Nanobody variants against an antibiotic biosynthesis monooxygenase-like protein

An exposed phenylalanine on a helix marked the site on the target, an antibiotic biosynthesis monooxygenase-like protein from Sphingomonadales. Beside it a loop ran into a strand, completing a nonpolar patch bordered by charged residues.

Target sequence: MSYTVFATIPVKKEHMDAACNAVAAIVPATRGEEGCIAFEPRRAADGSSTIMIFEEWADRDAFDFHHAQDYTKDVFAKYENWLQSAPELVEVKALEG

Starting nanobody: QWQLVESGGGLVQAGGSLRLSCTASGFFDRLLLVAWYRQTAGNEREWVAFIIGDDFTLYAKSVKGRFTISRDNAKNTVYLQMNSLKPEDTAVYYCATYLADEETGETRKYWGQGTPVTVSS

Structure prediction before any mutation:
Amino acid sequence: MSYTVFATIPVKKEHMDAACNAVAAIVPATRGEEGCIAFEPRRAADGSSTIMIFEEWADRDAFDFHHAQDYTKDVFAKYENWLQSAPELVEVKALEG
Amino acid sequence: QWQLVESGGGLVQAGGSLRLSCTASGFFDRLLLVAWYRQTAGNEREWVAFIIGDDFTLYAKSVKGRFTISRDNAKNTVYLQMNSLKPEDTAVYYCATYLADEETGETRKYWGQGTPVTVSS
């Protein structure tokens, strides 16, 4: 059973491009993790300084493994001064259609 | 039916320590993210620290090295250990999380009621 998360990351306006570059840089490594089903970062189209990520993991342990990786920690170390507020992380479920 | 409950605030002299707790009373699973915020009079709440999953933590620069966030999953509780406190740490401290509302499907931010911390010089 997969573990699906929708992340919203509010970033200070002056750091938005750098924040986007930092998360984009870890996409190949993140998608290469055995337990990563999807990792799809996006920036808001409305001009707000918000990064949005659709994430799908094989299970909760796979999610925790991703956050243990040095490259993930490095992104968040950069984000210490760039975040406007704490991220919104919400577990979501697939809709049946 | 469930709520976040902060505790552990109080009056302390500069250089002292306090440990705040945030308990998810009536919630039976691990919260994905728990954040601490603080608010001074006349200002917006500012983020202080957050924990994702069991042990992934991040701190605002103003508190890094002095504050430590951790969790005890058996007690469904997140802690904020505050060391080397300064008068500028005086604020009401809140914990928060985000969950999808089971009835509406809308994401909602849930806040505790706050625990006041006063650091005297």
């Amino acid at each position: 059973m997969s573990y699906t998360v929708f992340a919203t990351i509010p970033v200070k306006k002056e750091h938005m491009d750098a924040a986007c570059n930092a998360v984009a840089a870890i996409v190949p490594a993140t998608r290469g993790e055995e337990g990563c089903i999807a990792f799809e970062p996006r920036r808001a189209a409305d001009g707000s300084s918000t990064i949005m990520i659709f994430e799908e993991w094989a299970d909760r342990d796979a999610f925790d493994f991703h956050h243990a990786q040095d490259y993930t920690k490095d992104v968040f170390a950069k984000y210490e001064n760039w975040l406007q507020s704490a991220p919104e992380l919400v577990e979501v479920k697939a809709l049946e259609g | 039916q469930w709520q976040l409950v902060e505790s552990g605030g109080g009056l302390v002299q500069a250089g002292g320590s306090l440990r705040l707790s945030c308990t998810a009373s009536g919630f039976f699973d691990r919260l994905l993210l728990v954040a601490w915020y603080r608010q001074t009079a006349g200002n917006e709440r500012e983020w202080v620290a957050f924990i994702i999953g069991d042990d992934f933590t991040l701190y605002a620069k103003s508190v890094k090295g002095r504050f430590t966030i951790s969790r005890d999953n058996a007690k469904n509780t997140v802690y904020l250990q505050m060391n080397s406190l300064k008068p500028e740490d005086t604020a009401v401290y809140y914990c928060a999380t985000y969950l999808a509302d089971e009835e509406t499907g809308e994401t909602r931010k849930y806040w505790g009621q706050g625990t006041p911390v006063t650091v005297s010089s």

None of these binders was made or assayed, and all structures and outcomes were computed. Each variant was ranked against the working design, meaning the best up to that point. Numbering is sequential along each chain and follows no antibody scheme.

The first design, with arginine in place of Leu33 in CDR1 and tyrosine in place of Thr107 in CDR3, was a far poorer predicted binder. Leu33 had rested against target Pro87 and Leu89, and Thr107 against target Val90. No reliable complex emerged, so a mismatch between arginine's charge and this nonpolar surface was only a possible cause.

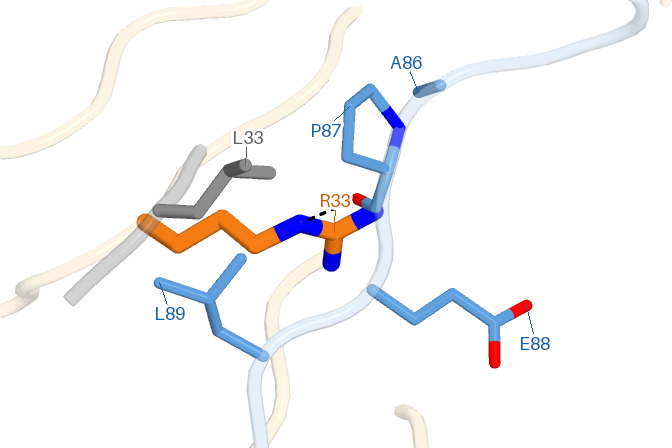
Arginine in place of binder Leu33, with the old side chain gray, the new one orange and target Ala86 through Leu89 blue. Here and below, any dashes link polar atoms that lie close in one sampled model; only those that persist from model to model count as bonds in the text.

Glutamate in place of Asp29 and tyrosine in place of Ala35, both in CDR1, were predicted to be tolerated, with no clear change. Glu29 preserved a salt bridge to target Arg60. Ala35 had only grazed target Ala86, whereas Tyr35 hydrogen-bonded to the backbone of target Pro87 and Leu89. The binder shifted, however, and its Leu32 left target Val5, Leu89 and Val90, perhaps cancelling the gain. The starting design was retained.

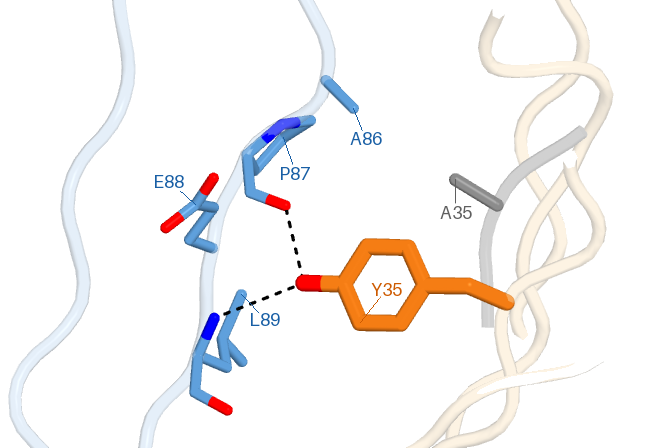
Tyrosine in place of binder Ala35, beside target Ala86 through Leu89.

In CDR2, glutamine in place of Ile52 with histidine in place of Asp54 was predicted to be severely damaging. Ile52 had nestled among target Phe63, His67, Phe76 and Leu89, while Asp54 lay near the like charge of target Asp64. The variant could not be placed with confidence. Lost nonpolar packing may have outweighed any relief of repulsion.

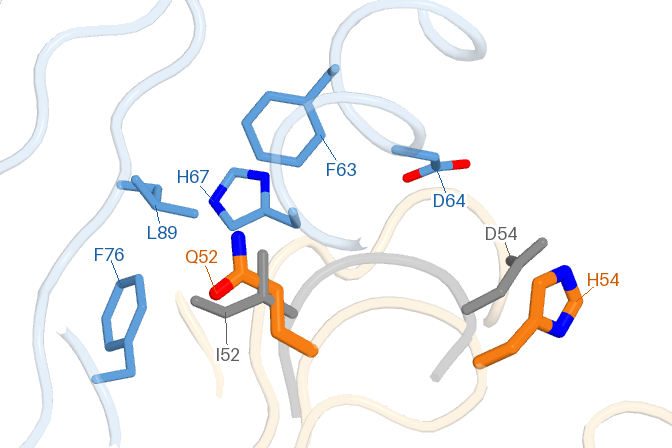
Glutamine and histidine in place of binder Ile52 and Asp54, with target Phe63, Asp64 and Phe76.

Arginine in place of Ile52 and tyrosine in place of Gly53 gave a poorer predicted binder. The nanobody adopted a different orientation, in which Arg52 kept only target Phe76 of the isoleucine's partners. Gly53 had skimmed target Asp64, but Tyr53 lay against target Glu80 and Leu83 and hydrogen-bonded to the backbone of Phe76. The original arrangement apparently did not accommodate this pair.

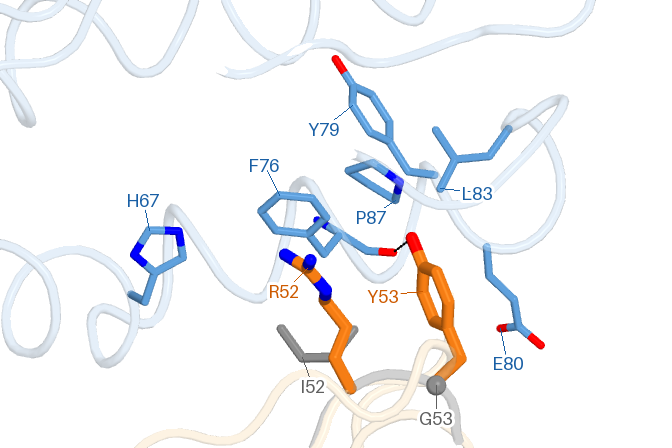
Arginine and tyrosine in place of binder Ile52 and Gly53, with the old binder overlaid on the new pose near target Phe76, Glu80 and Leu83.

With glutamine in place of Arg30 and valine in place of Leu33, the nanobody was a much poorer predicted binder. Arg30 had formed a salt bridge with target Asp64, despite lying against the positive target Arg60. Glutamine lacks that charge, and valine has less reach toward target Pro87 and Leu89. Either might have mattered, but the modelled complex was too uncertain to tell.

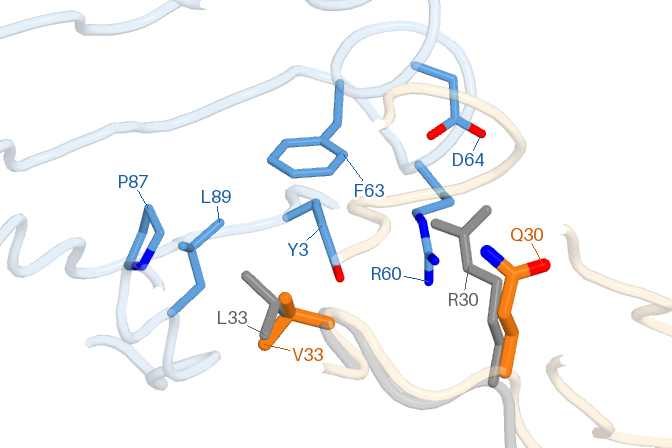
Glutamine and valine in place of binder Arg30 and Leu33, with target Arg60, Asp64, Pro87 and Leu89.

Threonine in place of Ala100, in CDR3, was predicted to be strongly advantageous. Alanine had brushed target Val90, and threonine only brushed target Val90 and Glu91, so the contacts did not explain a gain this large. The variant replaced the start as the working design.

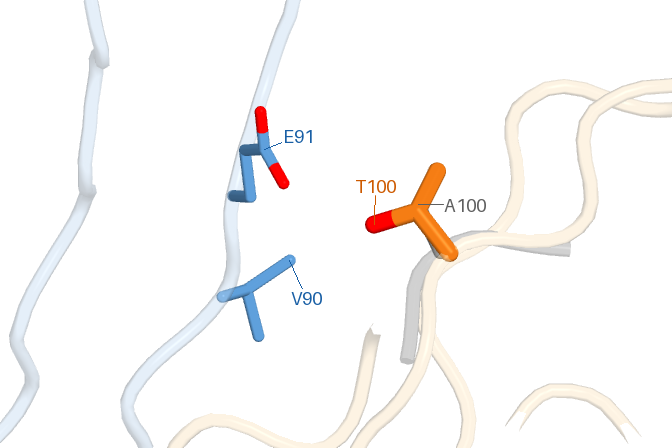
Threonine in place of binder Ala100, near target Val90 and Glu91.

Histidine in place of Leu33 together with tyrosine in place of Gly53 made a far poorer predicted binder. His33 traded target Pro87 for Glu88 and hydrogen-bonded to the backbone of Leu89. Tyr53 reached target Arg60, Phe63 and Asp64, where glycine had made little contact. Meanwhile binder Leu32 lost target Val5 and Leu89, and binder Tyr37 lost its hydrogen bond to the backbone of target Ala86. The new contacts seemed not to repay these losses.

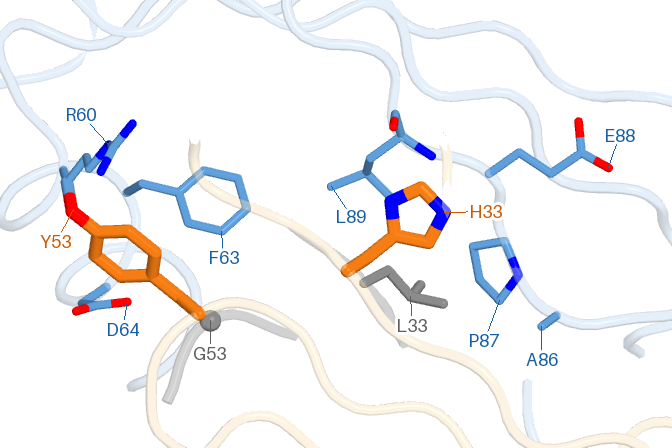
Histidine and tyrosine in place of binder Leu33 and Gly53, with target Arg60, Phe63, Pro87 and Leu89.

Methionine in place of Phe50 and valine in place of Ile52 were predicted to be highly damaging. The Phe50 ring, in CDR2, had spanned target Phe76, Leu83, Ala86 and Pro87, with Ile52 packed alongside. No dependable binding arrangement was found. Both replacements were nonpolar, suggesting that size and shape also counted.

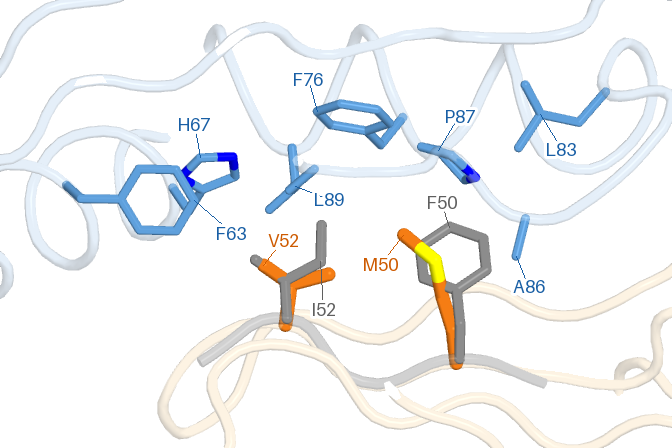
Methionine and valine in place of binder Phe50 and Ile52, with target Phe63, Phe76, Leu83 and Pro87.

Valine in place of Leu32, in CDR1, yielded a poorer predicted binder. Leucine had reached target Tyr3, Val5, Leu89, Val90 and Glu91, whereas the shorter valine met only target Phe63. A new hydrogen bond from binder Tyr98 to target Glu88 apparently fell short of compensating.

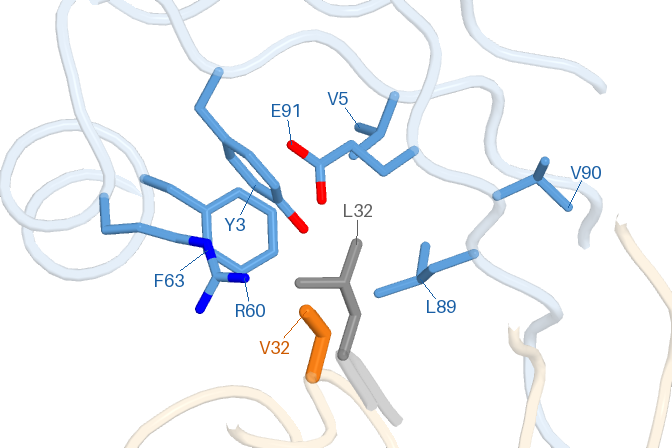
Valine in place of binder Leu32, among target Tyr3, Val5, Phe63 and Leu89 through Glu91.

Asparagine in place of Leu33 was predicted to be severely damaging. The polar amide gave up target Pro87 and scarcely reached Leu89. Although some contacts formed elsewhere, binder Leu32 again lost packing and binder Tyr37 its hydrogen bond. This single substitution suggested that Leu33 both covered a nonpolar surface and kept its neighbours seated.

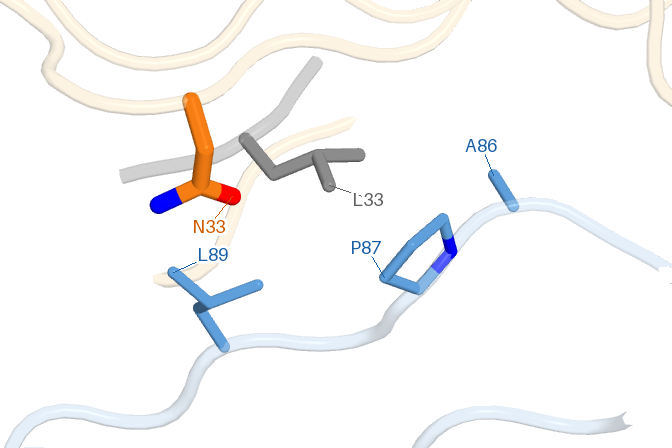
Asparagine in place of binder Leu33, beside target Ala86, Pro87 and Leu89.

A design carrying valine in place of Leu33 and tryptophan in place of Phe50 was a far poorer predicted binder. Both original residues had pressed on target Pro87, and the variant had no trustworthy placement. A larger ring evidently did not make up for a shorter neighbour, though their effects were not separated.

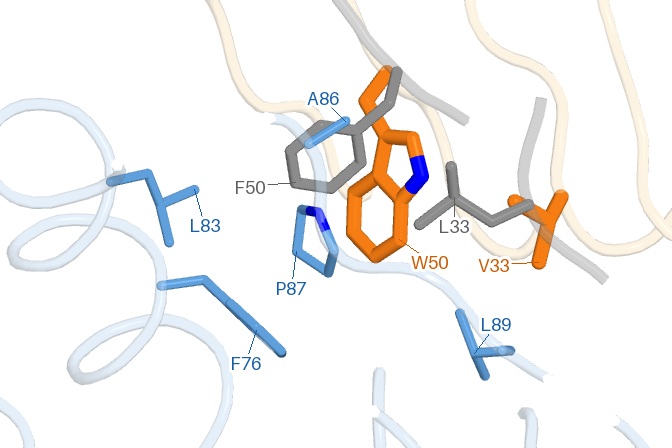
Valine and tryptophan in place of binder Leu33 and Phe50, with target Phe76, Leu83, Pro87 and Leu89.

Leucine in place of Phe28 in CDR1 and threonine in place of Tyr98 in CDR3 produced a better predicted binder. Neither residue at position 28 made lasting contact with the target. Thr98 kept the tyrosine's packing against target Glu88 and Val90 and hydrogen-bonded to Glu88, which also gained a salt bridge from binder Lys109. Better pairing of that carboxylate may have helped, but neither substitution was assessed alone. Both entered the working design.

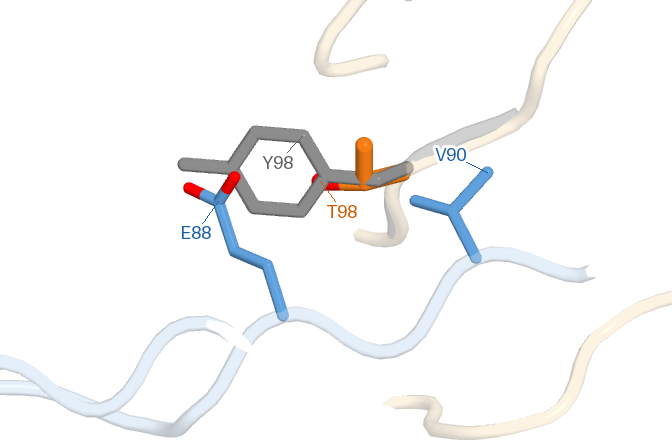
Threonine in place of binder Tyr98, beside target Glu88 and Val90.

On its own, methionine in place of Phe50 was predicted to be very damaging. It retained target Ala86 and Pro87 but lost Phe76 and Leu83, while binder Leu33 and Ile52 both parted from target Leu89. The flexible chain seemed unable to bridge helix and loop as the flat ring had.

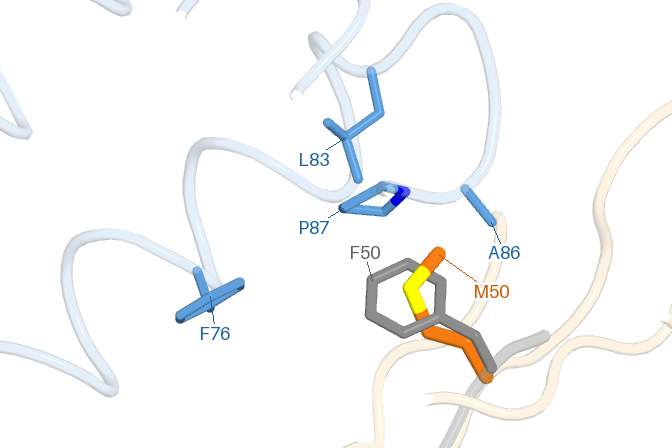
Methionine in place of binder Phe50, with target Phe76, Leu83, Ala86 and Pro87.

Pairing methionine in place of Phe50 with alanine in place of Gly53 also gave a much poorer predicted binder. Met50 showed the same losses, and Ala53 made only glancing contact with target Arg60, Phe63 and Asp64. Methionine was the likely cause, given its effect alone.

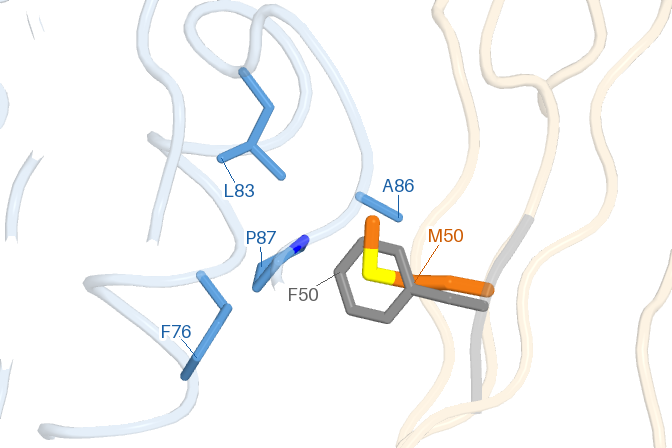
Methionine in place of binder Phe50 in the Ala53 variant, with target Phe76, Leu83, Ala86 and Pro87.

Valine in place of Leu32 with arginine in place of Gly53 was predicted to be advantageous. Val32 lost target Tyr3 and Val5 and gained Phe63, this time keeping Leu89, Val90 and Glu91. Where glycine had hardly met the target, Arg53 formed a salt bridge with target Asp64 and lay along Phe63 and the like-charged Arg60. Binder Asp54 lost a salt bridge to that arginine. Since valine alone had been unfavorable in an earlier working design, Arg53 or the combination probably supplied the gain. Both were carried forward.

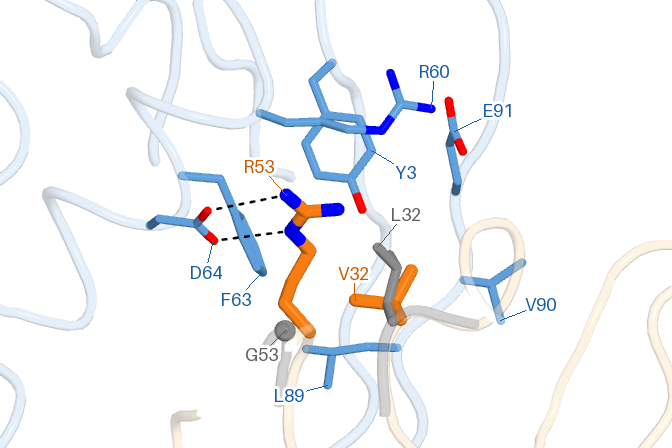
Valine and arginine in place of binder Leu32 and Gly53, with target Arg60, Phe63, Asp64 and Leu89.

Asparagine in place of Leu58 in CDR2 and valine in place of Thr100 were predicted to be tolerated, ranking about level. Asn58 maintained the leucine's contacts with target Phe76 and Glu80. Val100 settled onto target Val90 as binder Thr107 left it, possibly an even exchange. The working design was unchanged.

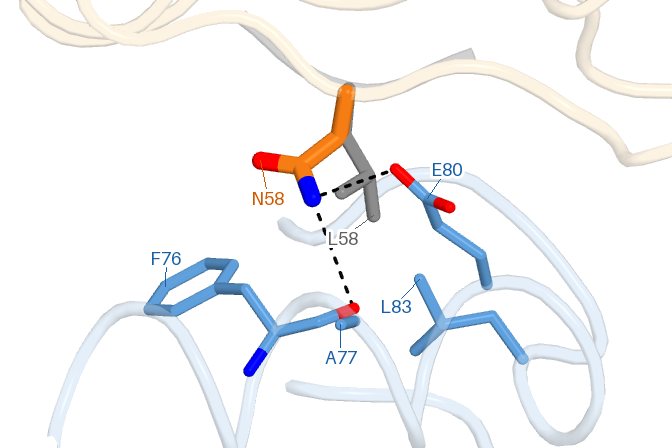
Asparagine in place of binder Leu58, near target Phe76 and Glu80.

Tyrosine in place of both Val32 and Phe50 resulted in a far poorer predicted binder. Val32 had fitted between target Phe63 and the strand, and Phe50 between target Phe76 and the loop. Crowding or a buried hydroxyl could have been responsible, but no reliable structure was obtained to show it.

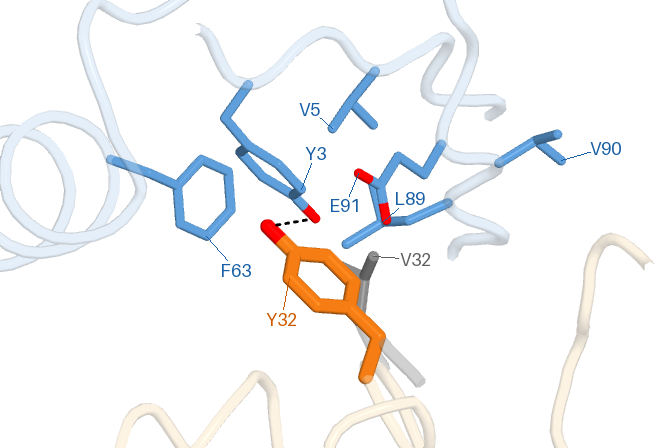
Tyrosine in place of binder Val32, with target Phe63 and Leu89 through Glu91.

The best design overall carried Leu28, Val32, Arg53, Thr98 and Thr100. It was a far better predicted binder than the start, and its interface was modelled with confidence.

Final nanobody: QWQLVESGGGLVQAGGSLRLSCTASGFLDRLVLVAWYRQTAGNEREWVAFIIRDDFTLYAKSVKGRFTISRDNAKNTVYLQMNSLKPEDTAVYYCATTLTDEETGETRKYWGQGTPVTVSS

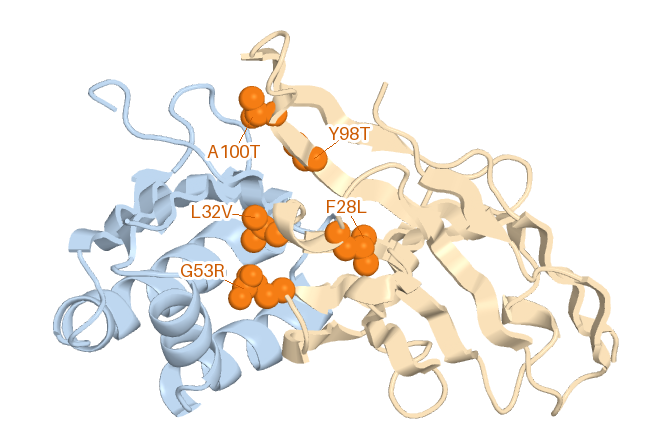
The final complex, with the target pale blue, the binder pale orange and side chains that differ from the start as orange spheres.

The predictions favored a closely fitted nonpolar core on the binder: Leu33 against target Pro87 and Leu89, Phe50 across target Phe76, Leu83, Ala86 and Pro87, and Ile52 among target Phe63, Phe76 and Leu89. Framework Tyr37 and Trp47, never varied, held the target's loop through packing and backbone hydrogen bonds. Around this core, positive binder residues met target carboxylates, Arg53 pairing with Asp64, Lys64 with Glu80 and Lys109 with Glu88. Binder position 32 suited leucine, or valine when accompanied by Arg53, and threonine suited positions 98 and 100.

The changes to avoid were those that altered the core's shape or polarity. Every design that replaced binder Leu33, Phe50 or Ile52 was a poorer predicted binder, even when it added hydrogen bonds, although Ile52 was only changed alongside another residue. The predictions favored keeping that core and varying its rim.